The target was a response regulator transcription factor from Bacteroidota.

Target sequence: MKNKRSGEKILIIEDDRELNRNIKEALVAENMQVETVYDGLLAERILSKSQFDCILLDINLPGKNGFDLAKDFRTHNIATPILMISAFSELEDKVHGYEMGADDYITKPFYMRELILKINSLIKRSQNIPVDLQENEIIIAHY

Starting nanobody (VHH), numbered sequentially like the target: EVQLVESGGGVVQPGGSLRLSCVASRIDVSRRWMAWYRQTPGNQRDWLATILRLGTLVYADSVKGRFTVSRDNAKNTVYLQMNSLRPEDTALYYCRDLLHDYWGQGTLVTVSS

All structures and binding outcomes here were predicted by computer, and none was measured.

## Mutant 1

The nanobody received W33M in CDR1 and T56S in CDR2. W33 had rested against target R74 and G101 and hydrogen-bonded to the backbone of A102, while T56 had hydrogen-bonded to target R125.

The calculation strongly disfavored this mutant relative to the starting design, which remained the parent sequence. No reliable binding pose emerged. Methionine lacks tryptophan's broad ring and its NH donor, a plausible loss, although the serine may also have contributed.

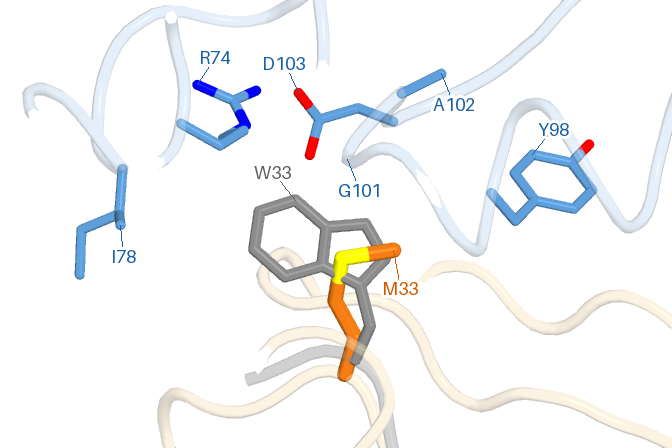
W33M near target R74, G101 and A102, with the old side chain in gray, the new one in orange and target residues in blue. In every panel, a dashed line is a polar contact in that particular model; the description keeps to bonds found in a majority of the models.

## Mutant 2

D28S and R32N in CDR1 were combined with T56G and, in CDR3, L99I. Neither CDR1 residue had made steady contact, whereas T56 had bonded to target R125 and L99 had leaned on target R74.

This was a poorer predicted binder than the parent sequence, and its placement on the target was uncertain. Glycine removes the threonine hydroxyl and makes a loop more flexible, either of which could have mattered.

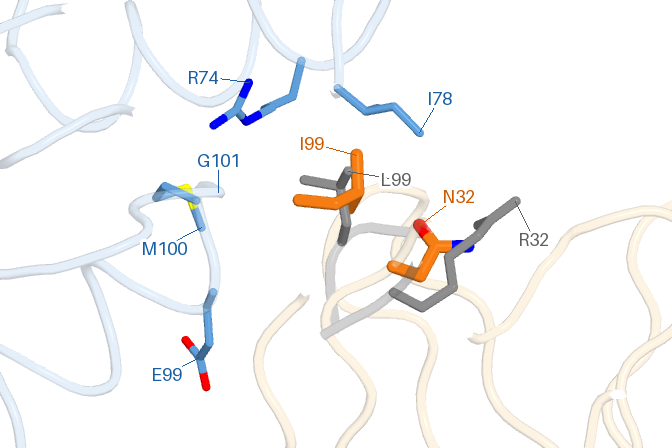
L99I and R32N, with target R74, I78 and G101.

## Mutant 3

L54H in CDR2 was paired with L99M. L54 had lain against target D103, R125 and S126, with a backbone hydrogen bond to R125, and L99 had contacted target R74.

The pair came out far behind in the prediction. With no dependable pose to inspect, one possible reason was that polar histidine substituted badly for a hydrophobic side chain packed against the target.

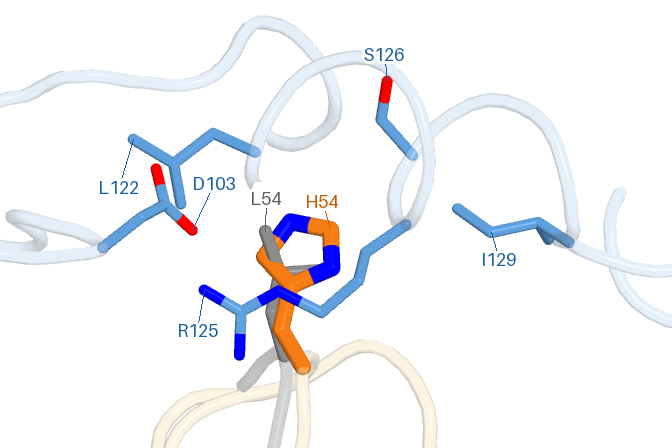
L54H among target D103, L122, R125 and S126.

## Mutant 4

Both R53I and Y59L lay in CDR2. R53 had formed a salt bridge with target D103, hydrogen-bonded to the backbone of I78 and A79, and packed against A79, all close to the like charge of target R74. Y59 had only grazed target L91.

The mutant was heavily disfavored by the calculation and could not be placed with confidence. Isoleucine offers neither a charge nor side-chain hydrogen bonds, so losing arginine's polar network seemed the likelier cause.

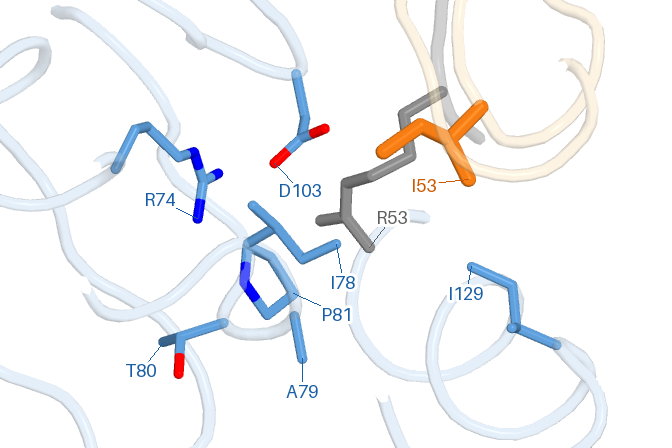
R53I laid onto the parent's pose, near target R74, I78, A79 and D103.

## Mutant 5

Two CDR2 leucines were replaced through L52Y and L54Q. L52 had packed against target Y98, and L54 against target D103, R125 and S126.

A much poorer predicted binder resulted, with no well-defined pose. Both mutations added polar groups, which may have been costly to bury without hydrogen-bond partners.

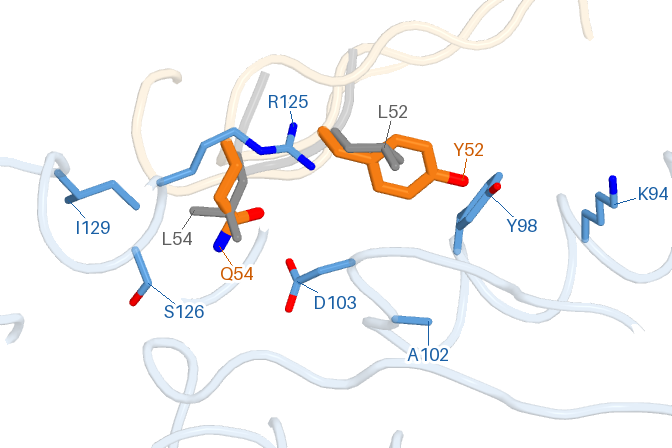
L54Q and L52Y laid onto the parent's pose, with target Y98, D103 and R125.

## Mutant 6

The same leucines were replaced through L52F and L54F, again changing the side chains that had faced target Y98 and the target patch of D103, R125 and S126.

The calculation favored this mutant, and it became the parent sequence. In a shifted pose, F52 kept target Y98 and added A102, D103 and D104. F54 retained the leucine's contacts and also reached target L122 and I129. Binder T56 traded its bond to target R125 for bonds to D104 and the D103 backbone, while binder W47 lost target L91. The larger nonpolar rings probably covered the surface more fully, though neither was tested alone.

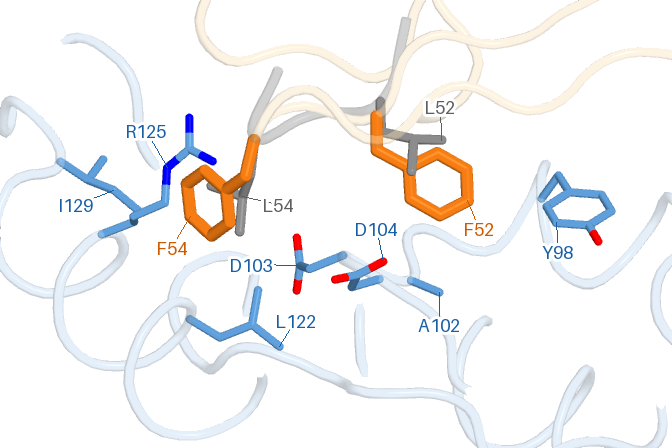
L54F and L52F, with target Y98, D103, L122 and I129.

## Mutant 7

F52Y and F54Y added a hydroxyl to each ring. F52 had contacted target Y98 and A102 through D104, and F54 had touched target D103, L122, R125, S126 and I129.

In the prediction, the mutant fell far behind the new parent sequence, and no trustworthy pose was found. At least one site apparently lacked the room or the polar partner that a hydroxyl needs.

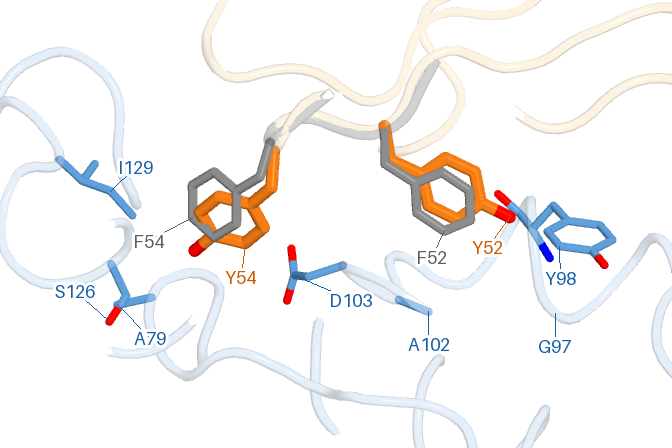
F54Y and F52Y laid onto the parent's pose, near target Y98, D103, S126 and I129.

## Mutant 8

R31L, F52A, V58L and L99I spanned all three CDRs. R31 in CDR1 had only brushed the target around I129 and L133. F52 had covered target Y98 and A102 through D104, V58 in CDR2 had met target Y98 and Y105, and L99 had by then come to rest on target I78.

This was a far better predicted binder, and all four mutations entered the parent sequence. The pose shifted, placing L31 on target L133, A52 on Y98, L58 on V95 and Y98, and I99 on R74 and G101. Binder W33 and T56 also gained contact with target Y98, although T56 lost its bonds to D103 and D104. The small alanine may have let its neighbors close around Y98 while the leucines added hydrophobic contact, but the effects could not be separated.

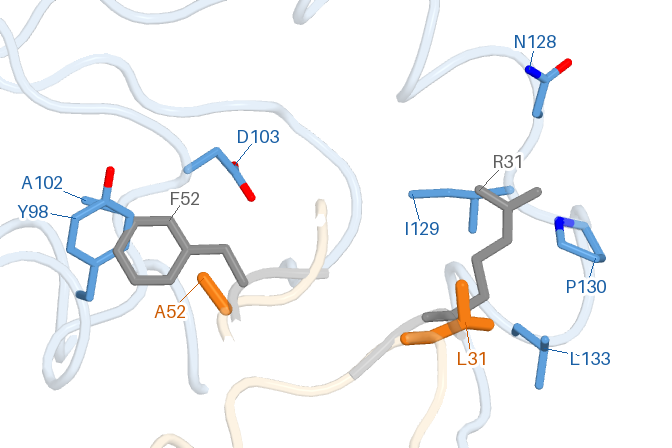
R31L and F52A, with target Y98, I129 and L133.

## Mutant 9

L31R, A52L and F54L restored three starting residues, alongside R32N. L31 had packed against target L133, A52 against Y98, and F54 against D103, L122 and R125. R32 had scarcely reached target E137.

The combination was strongly disfavored by the calculation. In an altered pose, R31 only skimmed target I78, N32 made no lasting contact, and L54 kept its backbone bond to target R125 but stopped packing there. L52 moved to target D103 and Y105, and binder W33, T56 and L58 all lost target Y98. The breakup of this cluster was a likely contributor.

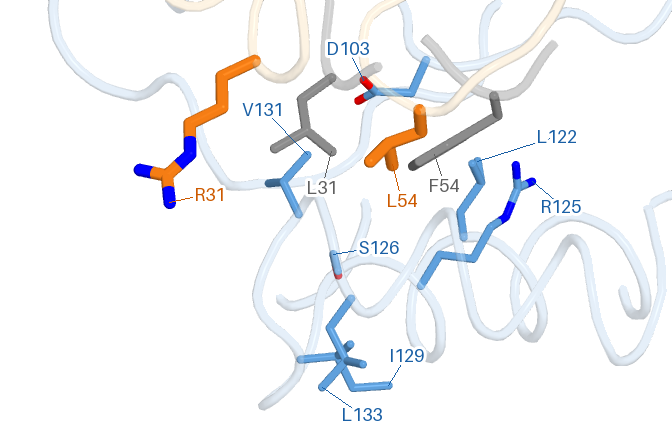
F54L and L31R, with target D103, L122, R125 and L133.

## Mutant 10

L31P was made together with R53Y. L31 had sat against target L133, and R53 had held a salt bridge to target D103 and a hydrogen bond to the I78 backbone.

The prediction put this mutant far behind the parent sequence and left its pose unresolved. Tyrosine cannot form the salt bridge, and proline may have distorted CDR1.

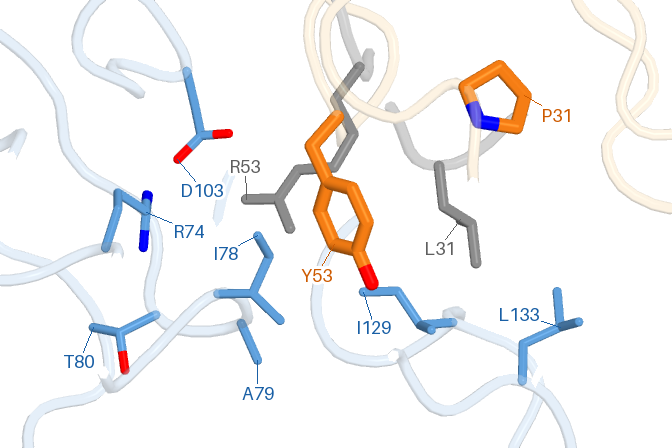
R53Y and L31P near target I78, D103 and L133.

## Mutant 11

T56F was paired with L98H in CDR3. Binder T56 had contacted target Y98, and binder L98 had lain along target E99.

The result was a much poorer predicted binder. F56 still touched target Y98 and H98 still touched target E99, so the contacts did not explain the drop.

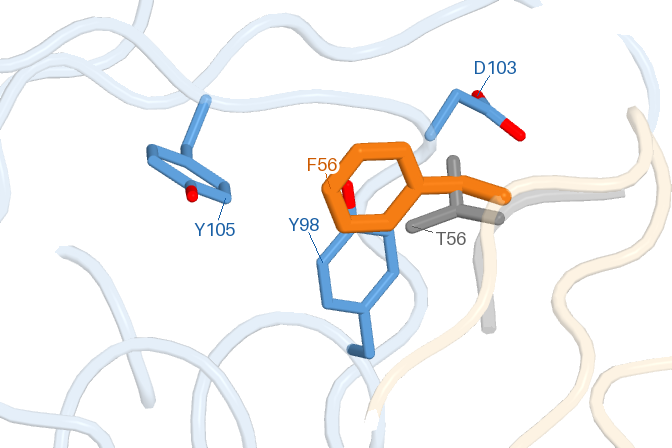
T56F beside target Y98, D103 and Y105.

## Mutant 12

This mutant carried W33Q, R53W, L98K and I99Y. W33 had spread across target R74, I78, Y98, G101 and A102, and R53 had bonded to target D103 and the I78 backbone. In CDR3, L98 had met target E99, and I99 had met target R74 and G101.

The calculation disfavored it by a wide margin and settled on no convincing pose. Removing both the packing of W33 and the charge pairing of R53 probably did harm, whatever the CDR3 mutations contributed.

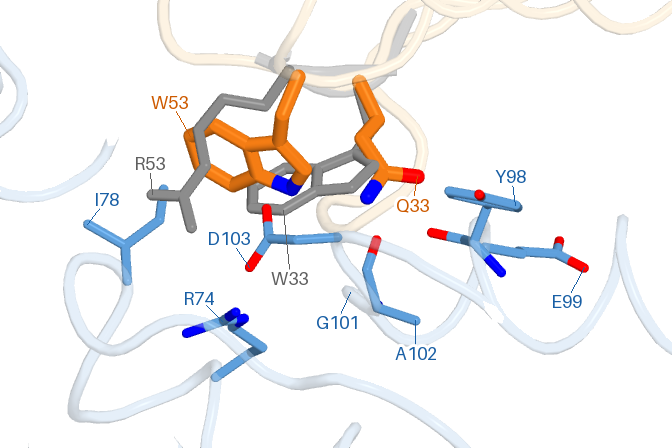
R53W and W33Q laid onto the parent's pose, with target R74, Y98, A102 and D103.

## Mutant 13

T56G and L98V trimmed two binder residues that had packed against target Y98 and E99, respectively.

The mutant came out behind in the prediction. V98 kept target E99, but G56 hardly reached target Y98. Elsewhere, binder L31 lost target L133 and W33 lost R74, while binder F54 gained target S126 and L58 gained L91 and K94. The new contacts apparently did not make up for the lost packing.

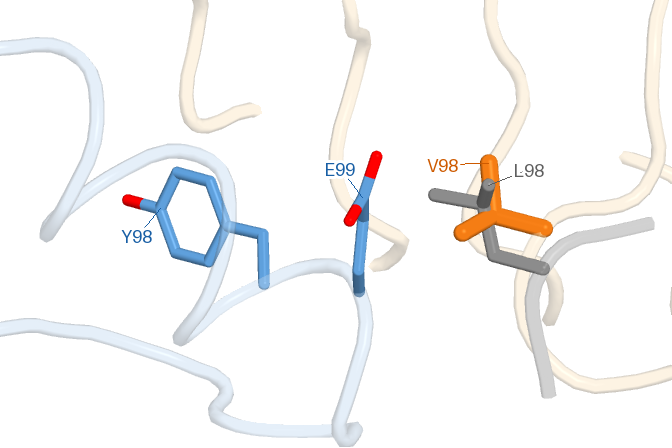
Binder mutation L98V next to target Y98 and E99.

## Mutant 14

A52L, F54L and L58I in CDR2 were joined by L98V. A52 had touched target Y98, F54 had covered D103, L122 and R125, L58 had bridged V95 and Y98, and L98 had contacted E99.

Predicted binding was far poorer than for the parent sequence. The pose moved, and although all four new residues touched the target, I58 no longer reached V95. Binder L31 lost target L133, and W33 lost I78 and Y98. Since every replacement was hydrophobic, side-chain size and branching were the probable issue.

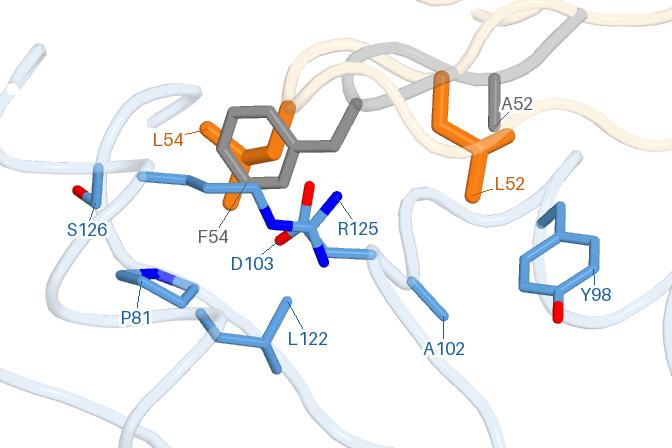
F54L and A52L, with target Y98, D103, L122 and R125.

## Mutant 15

L31R, F54L and L58V returned to starting residues, and L98V was added. L31 had rested on target L133, F54 on D103, L122 and R125, L58 on V95 and Y98, and L98 on E99.

This set was sharply disfavored by the calculation. After a shift in pose, R31 merely grazed target N128 and V58 lacked the V95 contact, while V98 stayed on E99. L54 touched more target residues than F54 had, adding P81 and S126. Lost hydrophobic contact at target L133 and V95 may have outweighed those additions.

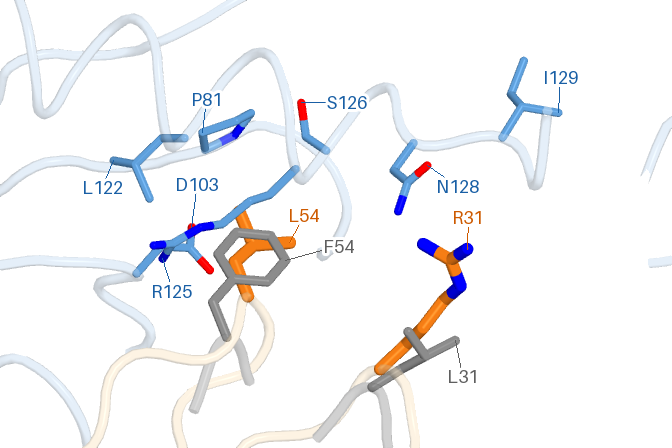
F54L and L31R near target P81, L122, R125 and N128.

## Mutant 16

D28T in CDR1 was combined with H100L in CDR3. Both old residues had been peripheral, with D28 just brushing target L133 and H100 just brushing target I78.

The mutant came out ahead in the prediction and became the parent sequence. T28 hydrogen-bonded to target E137 through both backbone and side chain, whereas L100 made no consistent contact. Binder R32 now formed a salt bridge with E137, and F54 regained target S126. Removing aspartate's negative charge plausibly let CDR1 approach the glutamate, though an indirect role for H100L was not excluded.

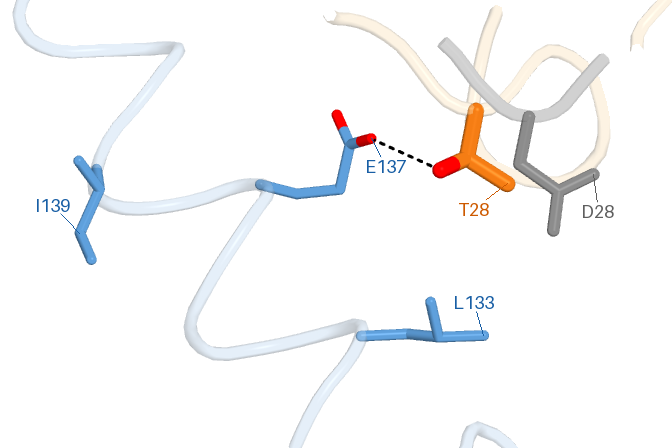
D28T with target L133, E137 and I139.

## Mutant 17

R32Q and L58M were introduced together. R32 had paired with the negative charge of target E137, and L58 had lain across target V95 and Y98.

Compared with the updated parent sequence, this was a far poorer predicted binder. M58 kept both contacts, but Q32 only skimmed target I78 and I138. Binder T28 also lost its bonds to target E137, and I99 lost R74. The salt bridge may therefore have helped hold CDR1 in position for its other interactions.

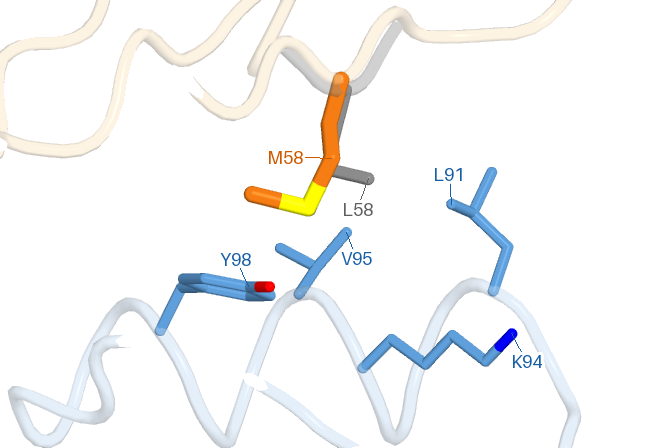
L58M near target L91, K94, V95 and Y98.

## Mutant 18

W33D was paired with R53Y. W33 had packed against target R74, Y98 and G101 and bonded to the A102 backbone, while R53 had engaged target D103 and the I78 backbone.

The calculation strongly disfavored the pair and gave no reliable pose. Aspartate would have put a small, negative side chain near target D103 just as the arginine countercharge was removed, probably compounding the loss of the tryptophan ring.

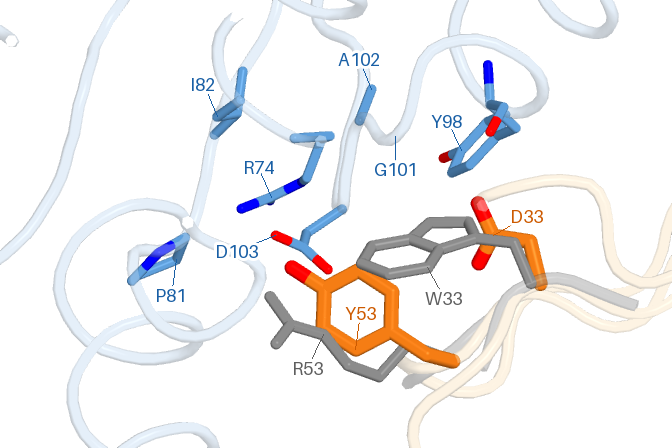
W33D and R53Y laid onto the parent's pose, with target R74, Y98, A102 and D103.

## Final design and what the predictions favored

Mutant 16 was the best design, a far better predicted binder than the starting nanobody, with a confidently modelled interface. It carried D28T, R31L, L52A, L54F, V58L, L99I and H100L.

Final sequence: EVQLVESGGGVVQPGGSLRLSCVASRITVSLRWMAWYRQTPGNQRDWLATIARFGTLLYADSVKGRFTVSRDNAKNTVYLQMNSLRPEDTALYYCRDLILDYWGQGTLVTVSS

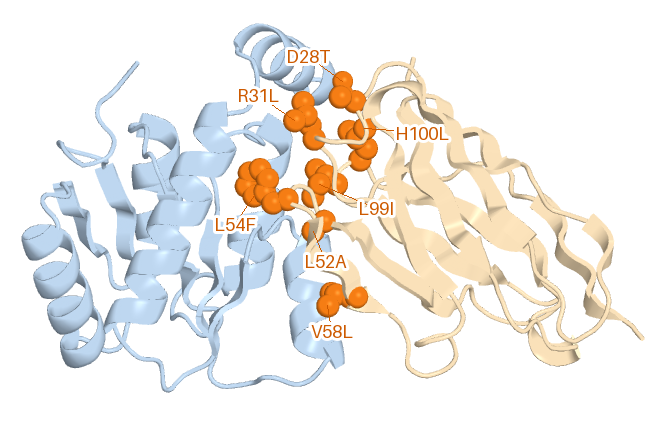
The final complex, with the target in pale blue, the binder in pale orange and side chains that differ from the start as orange spheres.

Every mutant held several mutations, so preferences at single positions remained inferences. The predictions favored close packing around target Y98 by binder W33, A52, T56 and L58, with framework W47 covering target L91 and V95. They also favored nonpolar side chains on a second patch, with F54 against target L122, R125 and I129, and L31 against I129 and L133. In CDR3, L98 and I99 lay against target E99 and R74.

Around this packing, the favored design matched acidic target residues with binder arginines: R53 with D103, R96 with E99 and R32 with E137. A neutral hydrogen-bonding residue, T28, also engaged E137.

The predictions argued against replacing binder W33, R53 or R32, or putting histidine, glutamine or tyrosine at position 54. Tyrosine at 52 and every replacement of T56 or L98 likewise appeared only in disfavored mutants. The preferred size at position 52 seemed to depend on context: phenylalanine was part of one predicted gain, but the best designs combined alanine there with F54 and L58.